# A minibinder against ribosomal RNA small subunit methyltransferase E

The binder covered a largely nonpolar surface of ribosomal RNA small subunit methyltransferase E from Chloroflexota, formed by an alanine-rich helix, neighbouring strands and loops, with charged residues around the rim. All structures and outcomes here were computed by comparing predicted interfaces, and none was measured.

Target sequence: MHRFFILPSQIGHQTVRFDADQAHQMRRVLRLRPGDRVLALDGRGRQYEVVLEEVSNARATGRVATQSEAGGEPGARLTLFQSLLPRDKFEWVLQKGTEVGVSTFAPVITRRSLVRGDDVTAEKMTRWERIIREAAEQCGRGLLPRLLPPAPFSAAIVAAAALDRAVIAWEGESRRALGEALSQSGERPEVGLFIGPEGGFEMEEIEEAAAQGIVAVTLGRRILRTETAAVVGAALLLYELGEL

Starting binder, 76 residues: ETRLERAFEIAQRAISKAAKEAKNKKAQEYLMFLMELLEHSDSPYAYARALAIANKLVKKEYFDEPLEELKEILKE

Predicted complex (target, then binder):
Amino acid sequence: MHRFFILPSQIGHQTVRFDADQAHQMRRVLRLRPGDRVLALDGRGRQYEVVLEEVSNARATGRVATQSEAGGEPGARLTLFQSLLPRDKFEWVLQKGTEVGVSTFAPVITRRSLVRGDDVTAEKMTRWERIIREAAEQCGRGLLPRLLPPAPFSAAIVAAAALDRAVIAWEGESRRALGEALSQSGERPEVGLFIGPEGGFEMEEIEEAAAQGIVAVTLGRRILRTETAAVVGAALLLYELGEL
Amino acid sequence: ETRLERAFEIAQRAISKAAKEAKNKKAQEYLMFLMELLEHSDSPYAYARALAIANKLVKKEYFDEPLEELKEILKE
Repeated sequence: MHRFFILPSQIGHQTVRFDADQAHQMRRVLRLRPGDRVLALDGRGRQYEVVLEEVSNARATGRVATQSEAGGEPGARLTLFQSLLPRDKFEWVLQKGTEVGVSTFAPVITRRSLVRGDDVTAEKMTRWERIIREAAEQCGRGLLPRLLPPAPFSAAIVAAAALDRAVIAWEGESRRALGEALSQSGERPEVGLFIGPEGGFEMEEIEEAAAQGIVAVTLGRRILRTETAAVVGAALLLYELGEL
Repeated sequence: ETRLERAFEIAQRAISKAAKEAKNKKAQEYLMFLMELLEHSDSPYAYARALAIANKLVKKEYFDEPLEELKEILKE
């Protein structure tokens, strides 16, 4: 059953009105017709099974047949603090991070990143939000992952101290694994994972993170590319918390 | 639930006010990002830590009430 995230304004008394882009996708891409069923998701954990009544290139509507609690969400909330990357790599992290269960993406400006904070336009943010939304629809997420505005590393590590736990993946760390750093996490923990740019973190960044209680961890004996580390690190973290 | 929801609202308002009144631009940036990070958090522990962070970053007599309320809830 195809999934569509909707705004509160799109749901009325037992009806759903899909926007023009959603109608185009239903009609032209998915070839849906009146009588077909779709899932409308409010992005906050509620889903509606909708029987389509009108499907045209610019307009789609349907009636709510049932509603229920959306599934596909980990209990633990992972914030991925991802150093800015070149376009294709960063977008891959957003897409695959959504699929593995990341709850929040926090783009971070780090010393060795090739991409500057000034390079992140409102247009890029809109595109990134679309990538996350489409990935969430395709993989069956009931909550829409958040995308935060880019922030300096110094702001991110200070804010991460409010989380239950935060770790930073660093190739210079050879001994401490994710499981060791995440032991004694409570139920439904809020956790952070910092992933560096292609050039990695500088020692000063690691020292600053440690001063905020953010513990360095290894992701294994081989050096992973940053986009690989992001997705693998997220998956391992969620596995250690019992979410996979 | 009403008590906890009100405590979260008071904490969010206190942090937002501190961000708006911060004299140091770096402190303002930190508080704004902290508020963004925790916007949908259900954790009174996270908000208590956030108030402590805000207290270190700015002058903060107005953090006392929300912090005491969250501490009382955490005792329960």

The binder's second helix lay across target F81, L148 and the helix spanning S154 to A162, while its third helix sat beside A161 and A162. Every mutation below was made in the binder, and the contact partners named belong to the target. Each variant was compared with the parent sequence, meaning the best design up to that point.

## K26->E and R49->Y

Binder K26 had no stable target contact. R49, in the third helix, packed against A162, hydrogen-bonded to its backbone and formed a salt bridge with D164. Bearing K26->E and R49->Y, the binder was predicted to bind far less strongly. No reliable pose emerged. Tyrosine cannot supply a positive charge for D164, a plausible cause, although the charge reversal at 26 may also have contributed.

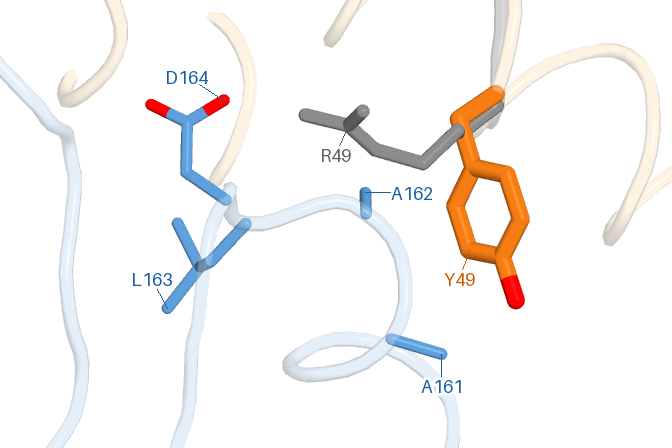
R49->Y overlaid on the parent pose near target A162 and D164, with the old side chain gray, the new one orange and target residues blue. Here and below, any dashes link polar atoms that lie close in one sampled model; only those that persist from model to model count as bonds in the text.

## K26->Q and L38->N

Both sites lay in the second helix, where K26 made no lasting contact and L38 rested on A162. The predicted consequence of K26->Q and L38->N was greatly weakened binding. The model could not place this variant confidently. Asparagine is polar and a poor helix former, so it may have suited the nonpolar contact badly.

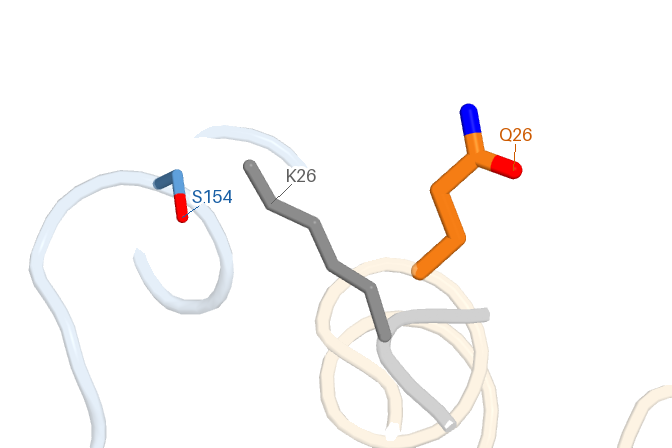
K26->Q beside target S154.

## H40->E, A46->I, K59->P and D64->R

Binder H40 packed against and hydrogen-bonded to R146, and its backbone bonded to R77. A46 only grazed A162 and E190, while K59 and D64 had no steady partners. With all four mutations made, the predicted outcome was an improvement, and this variant became the parent sequence.

E40 kept the backbone bond and packing and formed a salt bridge with R146. I46 packed against A162, L163 and E190, while P59 and R64 stayed off the target. Elsewhere, binder E36 lost its backbone bond to R146, and L37 left T79 and L148. Charge pairing at 40 and fuller packing at 46 probably outweighed those losses, though neither was tested alone.

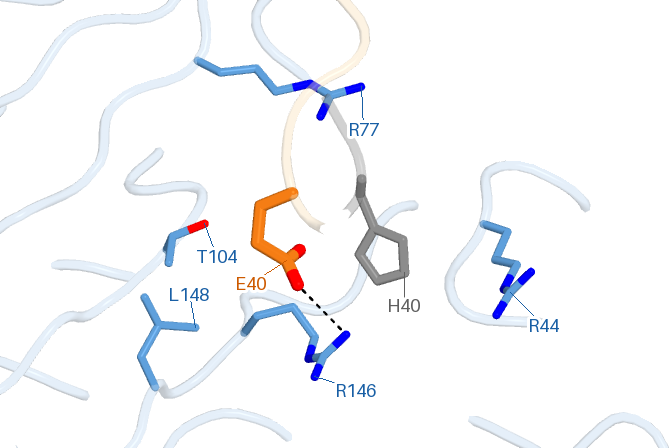
H40->E among target R77, T104, R146 and L148.

## E29->P and E36->A

In the second helix, E29 lay against P152 and E36 against P149. For the variant with E29->P and E36->A, predicted affinity decreased sharply relative to the parent sequence. P29 lost touch with the target, A36 packed on L148 instead of P149, and binder F33 picked up A106. Losing both proline contacts may have mattered, as may putting a proline into the helix.

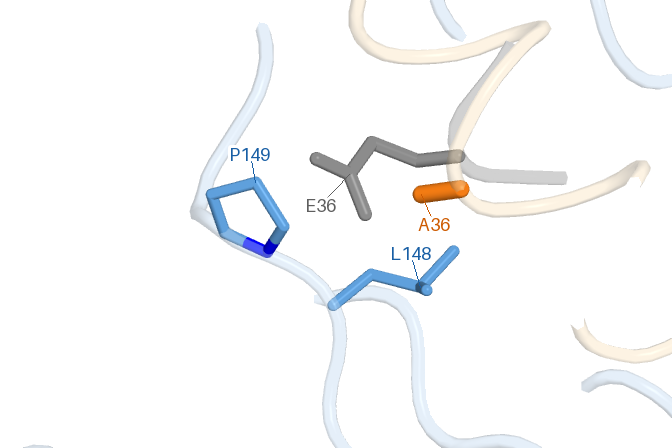
E36->A near target L148 and P149.

## E29->Y, L37->E, S41->P and A50->K

Binder E29 touched P152, L37 nestled among F81, A159 and L163, loop residue S41 hydrogen-bonded to E190, and A50 brushed A162. When these four mutations were put in, predicted affinity fell steeply. No trustworthy complex was obtained. A carboxylate in the greasy site of L37 was a likely problem, and proline also removed the hydroxyl at 41.

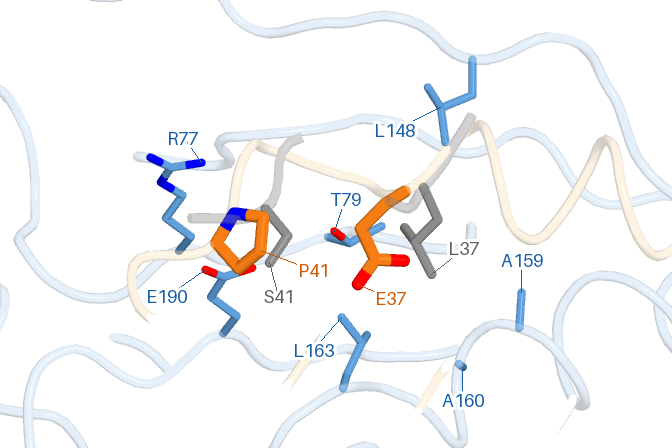
L37->E and S41->P overlaid on the parent pose near target T79, A159, L163 and E190.

## Y30->F and L37->E

Binder Y30 lay along S154, A155 and V158, and L37 contacted F81, A159 and L163. Introducing Y30->F and L37->E gave much looser predicted binding. Again there was no dependable pose. The recurrence with E37 fitted the idea that burying a charge there was costly, but Y30->F could have shared the blame.

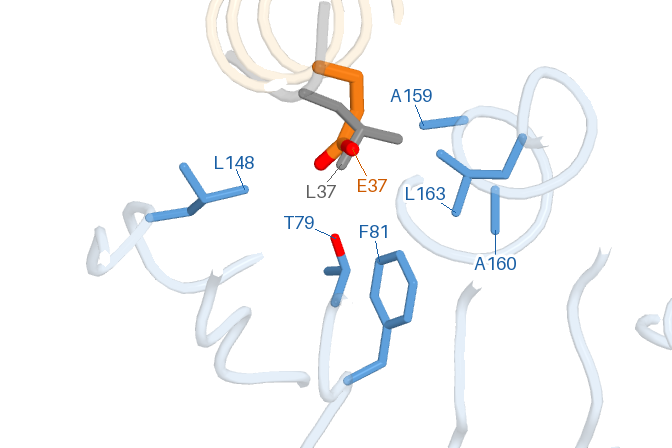
L37->E overlaid on the parent pose near target F81, L148, A159 and L163.

## Q12->R and E36->L

Q12, in the binder's first helix, had no persistent target contact, and E36 packed against P149. Bearing Q12->R and E36->L, the binder was predicted to bind more strongly, and both mutations entered the parent sequence. L36 still lay on P149, and R12 stayed off the interface. Leucine probably matched the nonpolar proline ring better than glutamate had, although an indirect effect of R12 remained possible.

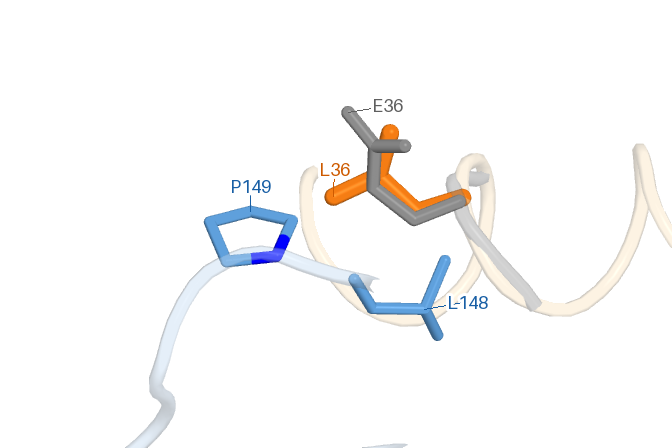
E36->L beside target L148 and P149.

## E40->A and A50->L

Binder E40 packed and paired its charge with R146, and bonded to R77 through its backbone. A50 barely reached A162. The computed consequence of E40->A and A50->L was weakened binding.

A40 only skimmed its neighbours, while L50 packed on A162. Binder L36 gained L148 and the E39 backbone bonded to R146, but L37 lost F81. The new contacts apparently did not make up for the lost ones.

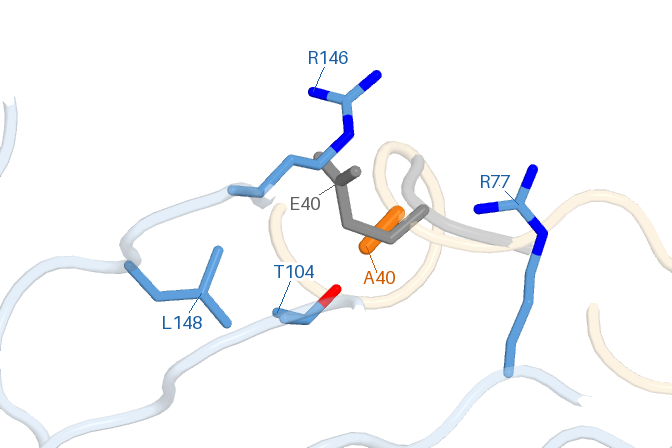
E40->A near target R77, T104 and R146.

## Y30->A and L31->I

Binder Y30 hydrogen-bonded to S154 and packed along S154, A155 and V158, whereas L31 had no regular partner. After these two mutations, the predicted outcome was essentially no change, and the parent sequence was kept.

A30 still touched A155 and V158, and I31 made no contact. Binder E39 took over the R146 salt bridge from E40, and L36 gained L148 and a backbone bond to R146. L37 lost F81, and D42 lost its backbone bond to E190. The tyrosine thus seemed dispensable, perhaps because the rearranged contacts compensated.

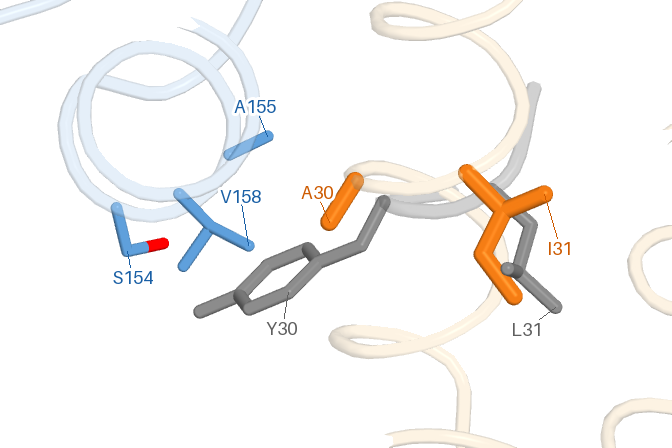
Y30->A and L31->I near target S154, A155 and V158.

## E40->A and R49->K

Binder E40 engaged R77 and R146, while R49 held A162 and D164. For the variant with E40->A and R49->K, predicted affinity dropped far below that of the parent sequence.

A40 kept only packing on R146, which also bonded to the binder's E39 backbone. K49 still touched A162, but bonded to the L163 backbone and lost D164. Both salt bridges were gone. The decline exceeded that of the earlier A40 variant, suggesting that lysine's charge could not replace arginine's reach and hydrogen-bond geometry.

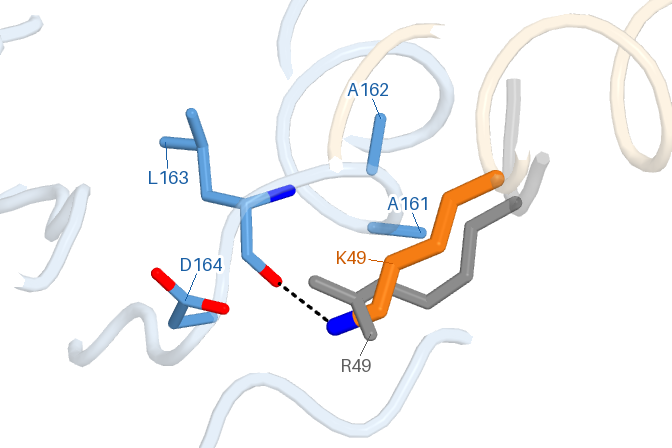
R49->K near target A162, L163 and D164.

## L34->Q and E40->P

Binder L34 covered A159, and E40, at the end of the second helix, contacted R77 and R146. When L34->Q and E40->P were put in, predicted affinity fell heavily. The model found no convincing placement. Glutamine brought a polar group to a nonpolar contact, and proline removed a charge and constrained the backbone. Either could have been responsible.

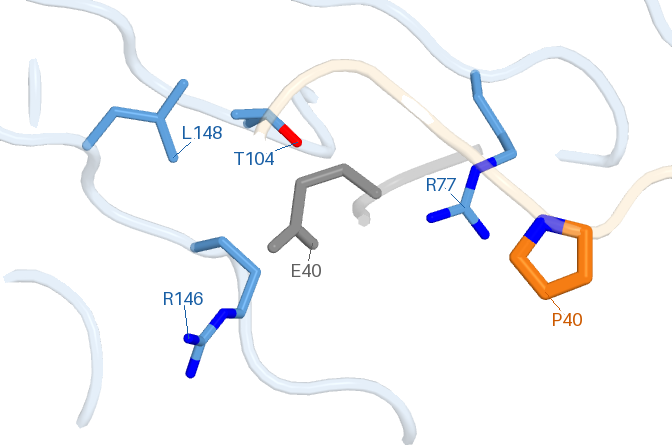
E40->P overlaid on the parent pose near target R77 and R146.

## Y30->F, F33->V, L34->W and L36->I

Binder F33 sat among F81, L148, A151, A155, A156 and A159. Around it, Y30 bonded to S154, L34 covered A159 and L36 touched P149. Introducing the four mutations gave far looser modelled binding, with no credible pose. All the replacements were hydrophobic, so shape was the likelier issue: valine may have underfilled the F33 site, and tryptophan may have crowded A159.

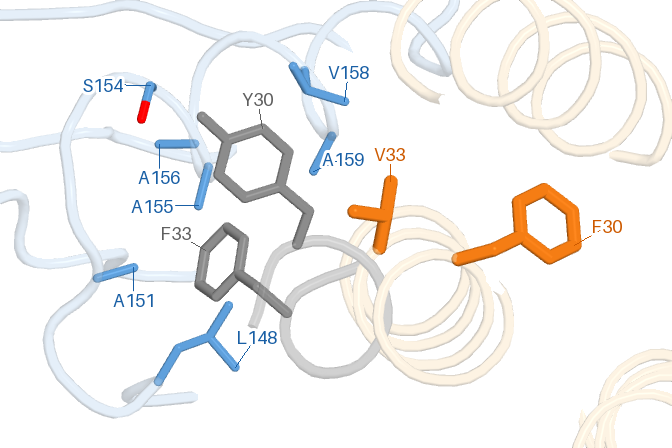
F33->V and Y30->F overlaid on the parent pose near target L148, S154, A155 and A159.

## L34->I, R49->N, I53->A and L57->S

Binder L34 touched A159. In the third helix, R49 held A162 and D164, I53 packed on A161 and A162, and L57 grazed V158. Bearing these mutations, the binder was predicted to bind much less strongly.

I34 kept A159 and S57 packed on V158, but N49 lost both polar links and A53 hardly reached the target. Binder E40 also lost its salt bridge, although L36 gained a backbone bond to R146 and L37 gained T79. The shorter side chains probably loosened the third helix's grip.

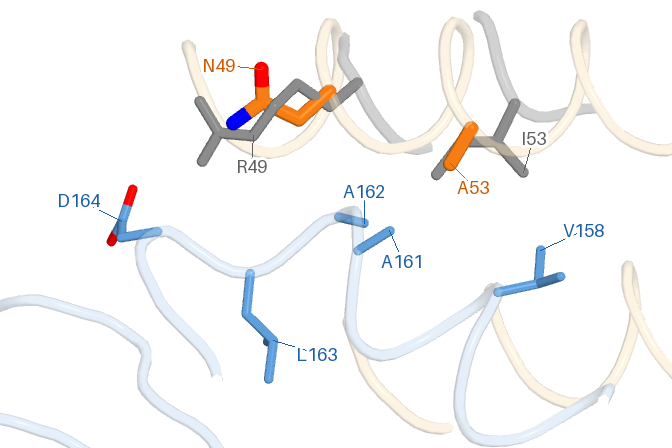
R49->N and I53->A near target V158, A161, A162 and D164.

## Y30->F and I53->M

Binder Y30 lay along S154, A155 and V158, bonding to the serine, and I53 covered A161 and A162. The predicted consequence of Y30->F and I53->M was severely weakened binding.

F30 exchanged S154 for A159, and M53 exchanged A162 for V158. Binder E29 lost P152, F33 lost F81 and L37 lost L163. The missing hydroxyl was an unlikely sole cause, since A30 had been tolerated. The scattered losses suggested that the binder had shifted on the surface.

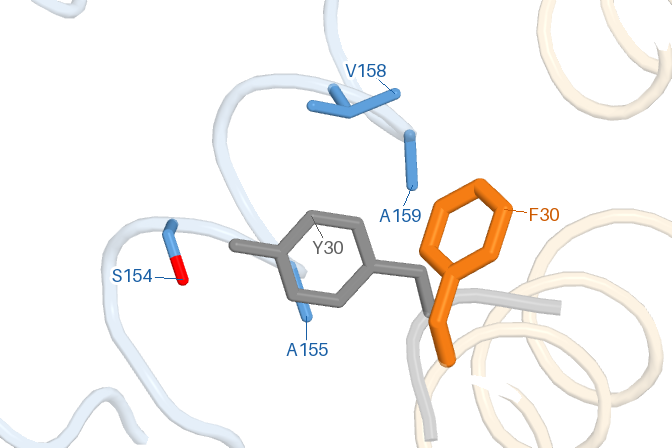
Y30->F near target S154, A155, V158 and A159.

## I46->V and R49->M

Binder I46 packed against A162, L163 and E190, next to the links from R49 to A162 and D164. With I46->V and R49->M made, the predicted outcome was a large decline. The pose could not be established. Methionine offered length without charge or hydrogen-bond donors, which probably hurt, and valine may have thinned the adjacent packing.

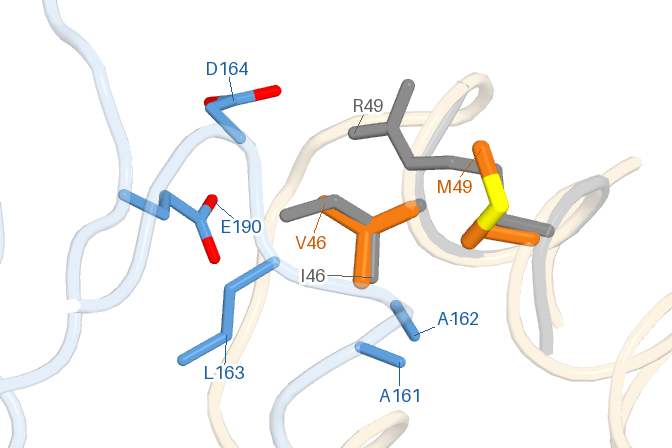
R49->M and I46->V overlaid on the parent pose near target A162, L163, D164 and E190.

## L34->I, L37->A, E40->W and L57->P

Binder L34 touched A159, L37 contacted F81, A159 and L163, E40 engaged R77 and R146, and L57 brushed V158. For this variant, predicted affinity decreased greatly relative to the parent sequence. No reliable arrangement was found. A cavity at 37, uncharged bulk at 40 and a proline in the third helix were all plausible causes.

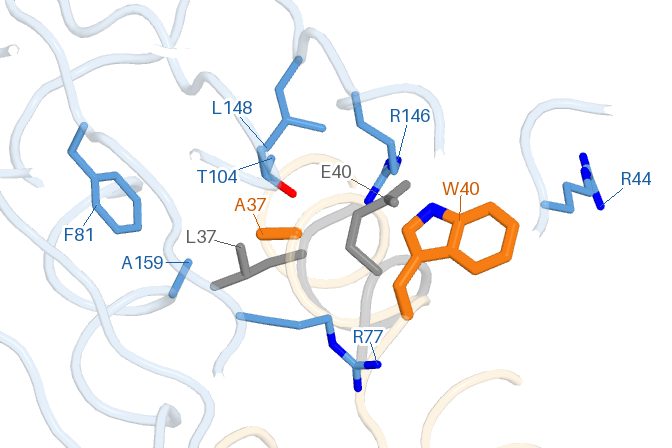
E40->W and L37->A near target R77, F81, R146 and A159.

## Y30->W, F33->W, E40->Q and S41->Y

Binder Y30 bonded to S154, F33 filled the site by F81 and L148, E40 paired with R146, and S41 bonded to E190. When all four mutations were put in, predicted affinity fell a long way.

W30 lost S154, and W33 moved away from F81 toward the P149 to P152 loop. Q40 hydrogen-bonded to R146 without a salt bridge, while Y41 bonded to T79 and packed on L163 and E190. Neighbouring contacts shifted too, with binder E29, L36 and L37 losing P152, P149 and L163 respectively. The larger rings may have kept the helix from seating properly.

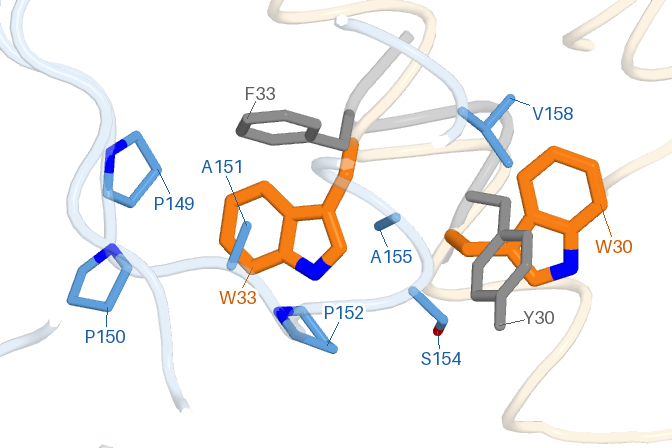
F33->W and Y30->W near target P149, P152, A155 and V158.

## What the target wants from a binder

The best design carried Q12->R, E36->L, H40->E, A46->I, K59->P and D64->R. It was predicted to bind better than the start, with a confidently modelled interface.

Final binder: ETRLERAFEIARRAISKAAKEAKNKKAQEYLMFLMLLLEESDSPYIYARALAIANKLVPKEYFREPLEELKEILKE

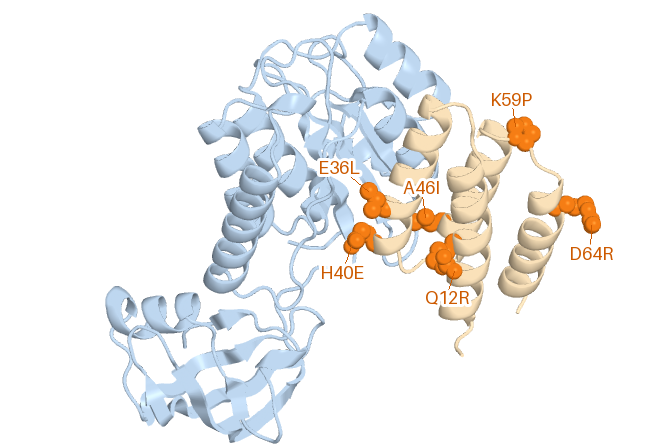
The final complex, with the target pale blue, the binder pale orange and side chains that differ from the start as orange spheres.

The predictions favored a closely fitted nonpolar centre: binder F33 and L37 against target F81 and A159, L34 on A159, L36 on P149, and I46 and I53 around A162. At the rim they favored an acid near target R146, supplied by binder E40, and arginine at 49 to reach D164 and the A162 backbone. Binder S41 and D42 added polar links to E190 and R77. Position 30 accepted tyrosine or alanine, although variants with phenylalanine or tryptophan there fared poorly.

Because mutations always came in groups, these preferences remained inferences. The predictions argued against charged or polar residues at 34, 37 and 38, resizing F33, replacing R49 even with lysine, and placing proline in the contacting helices.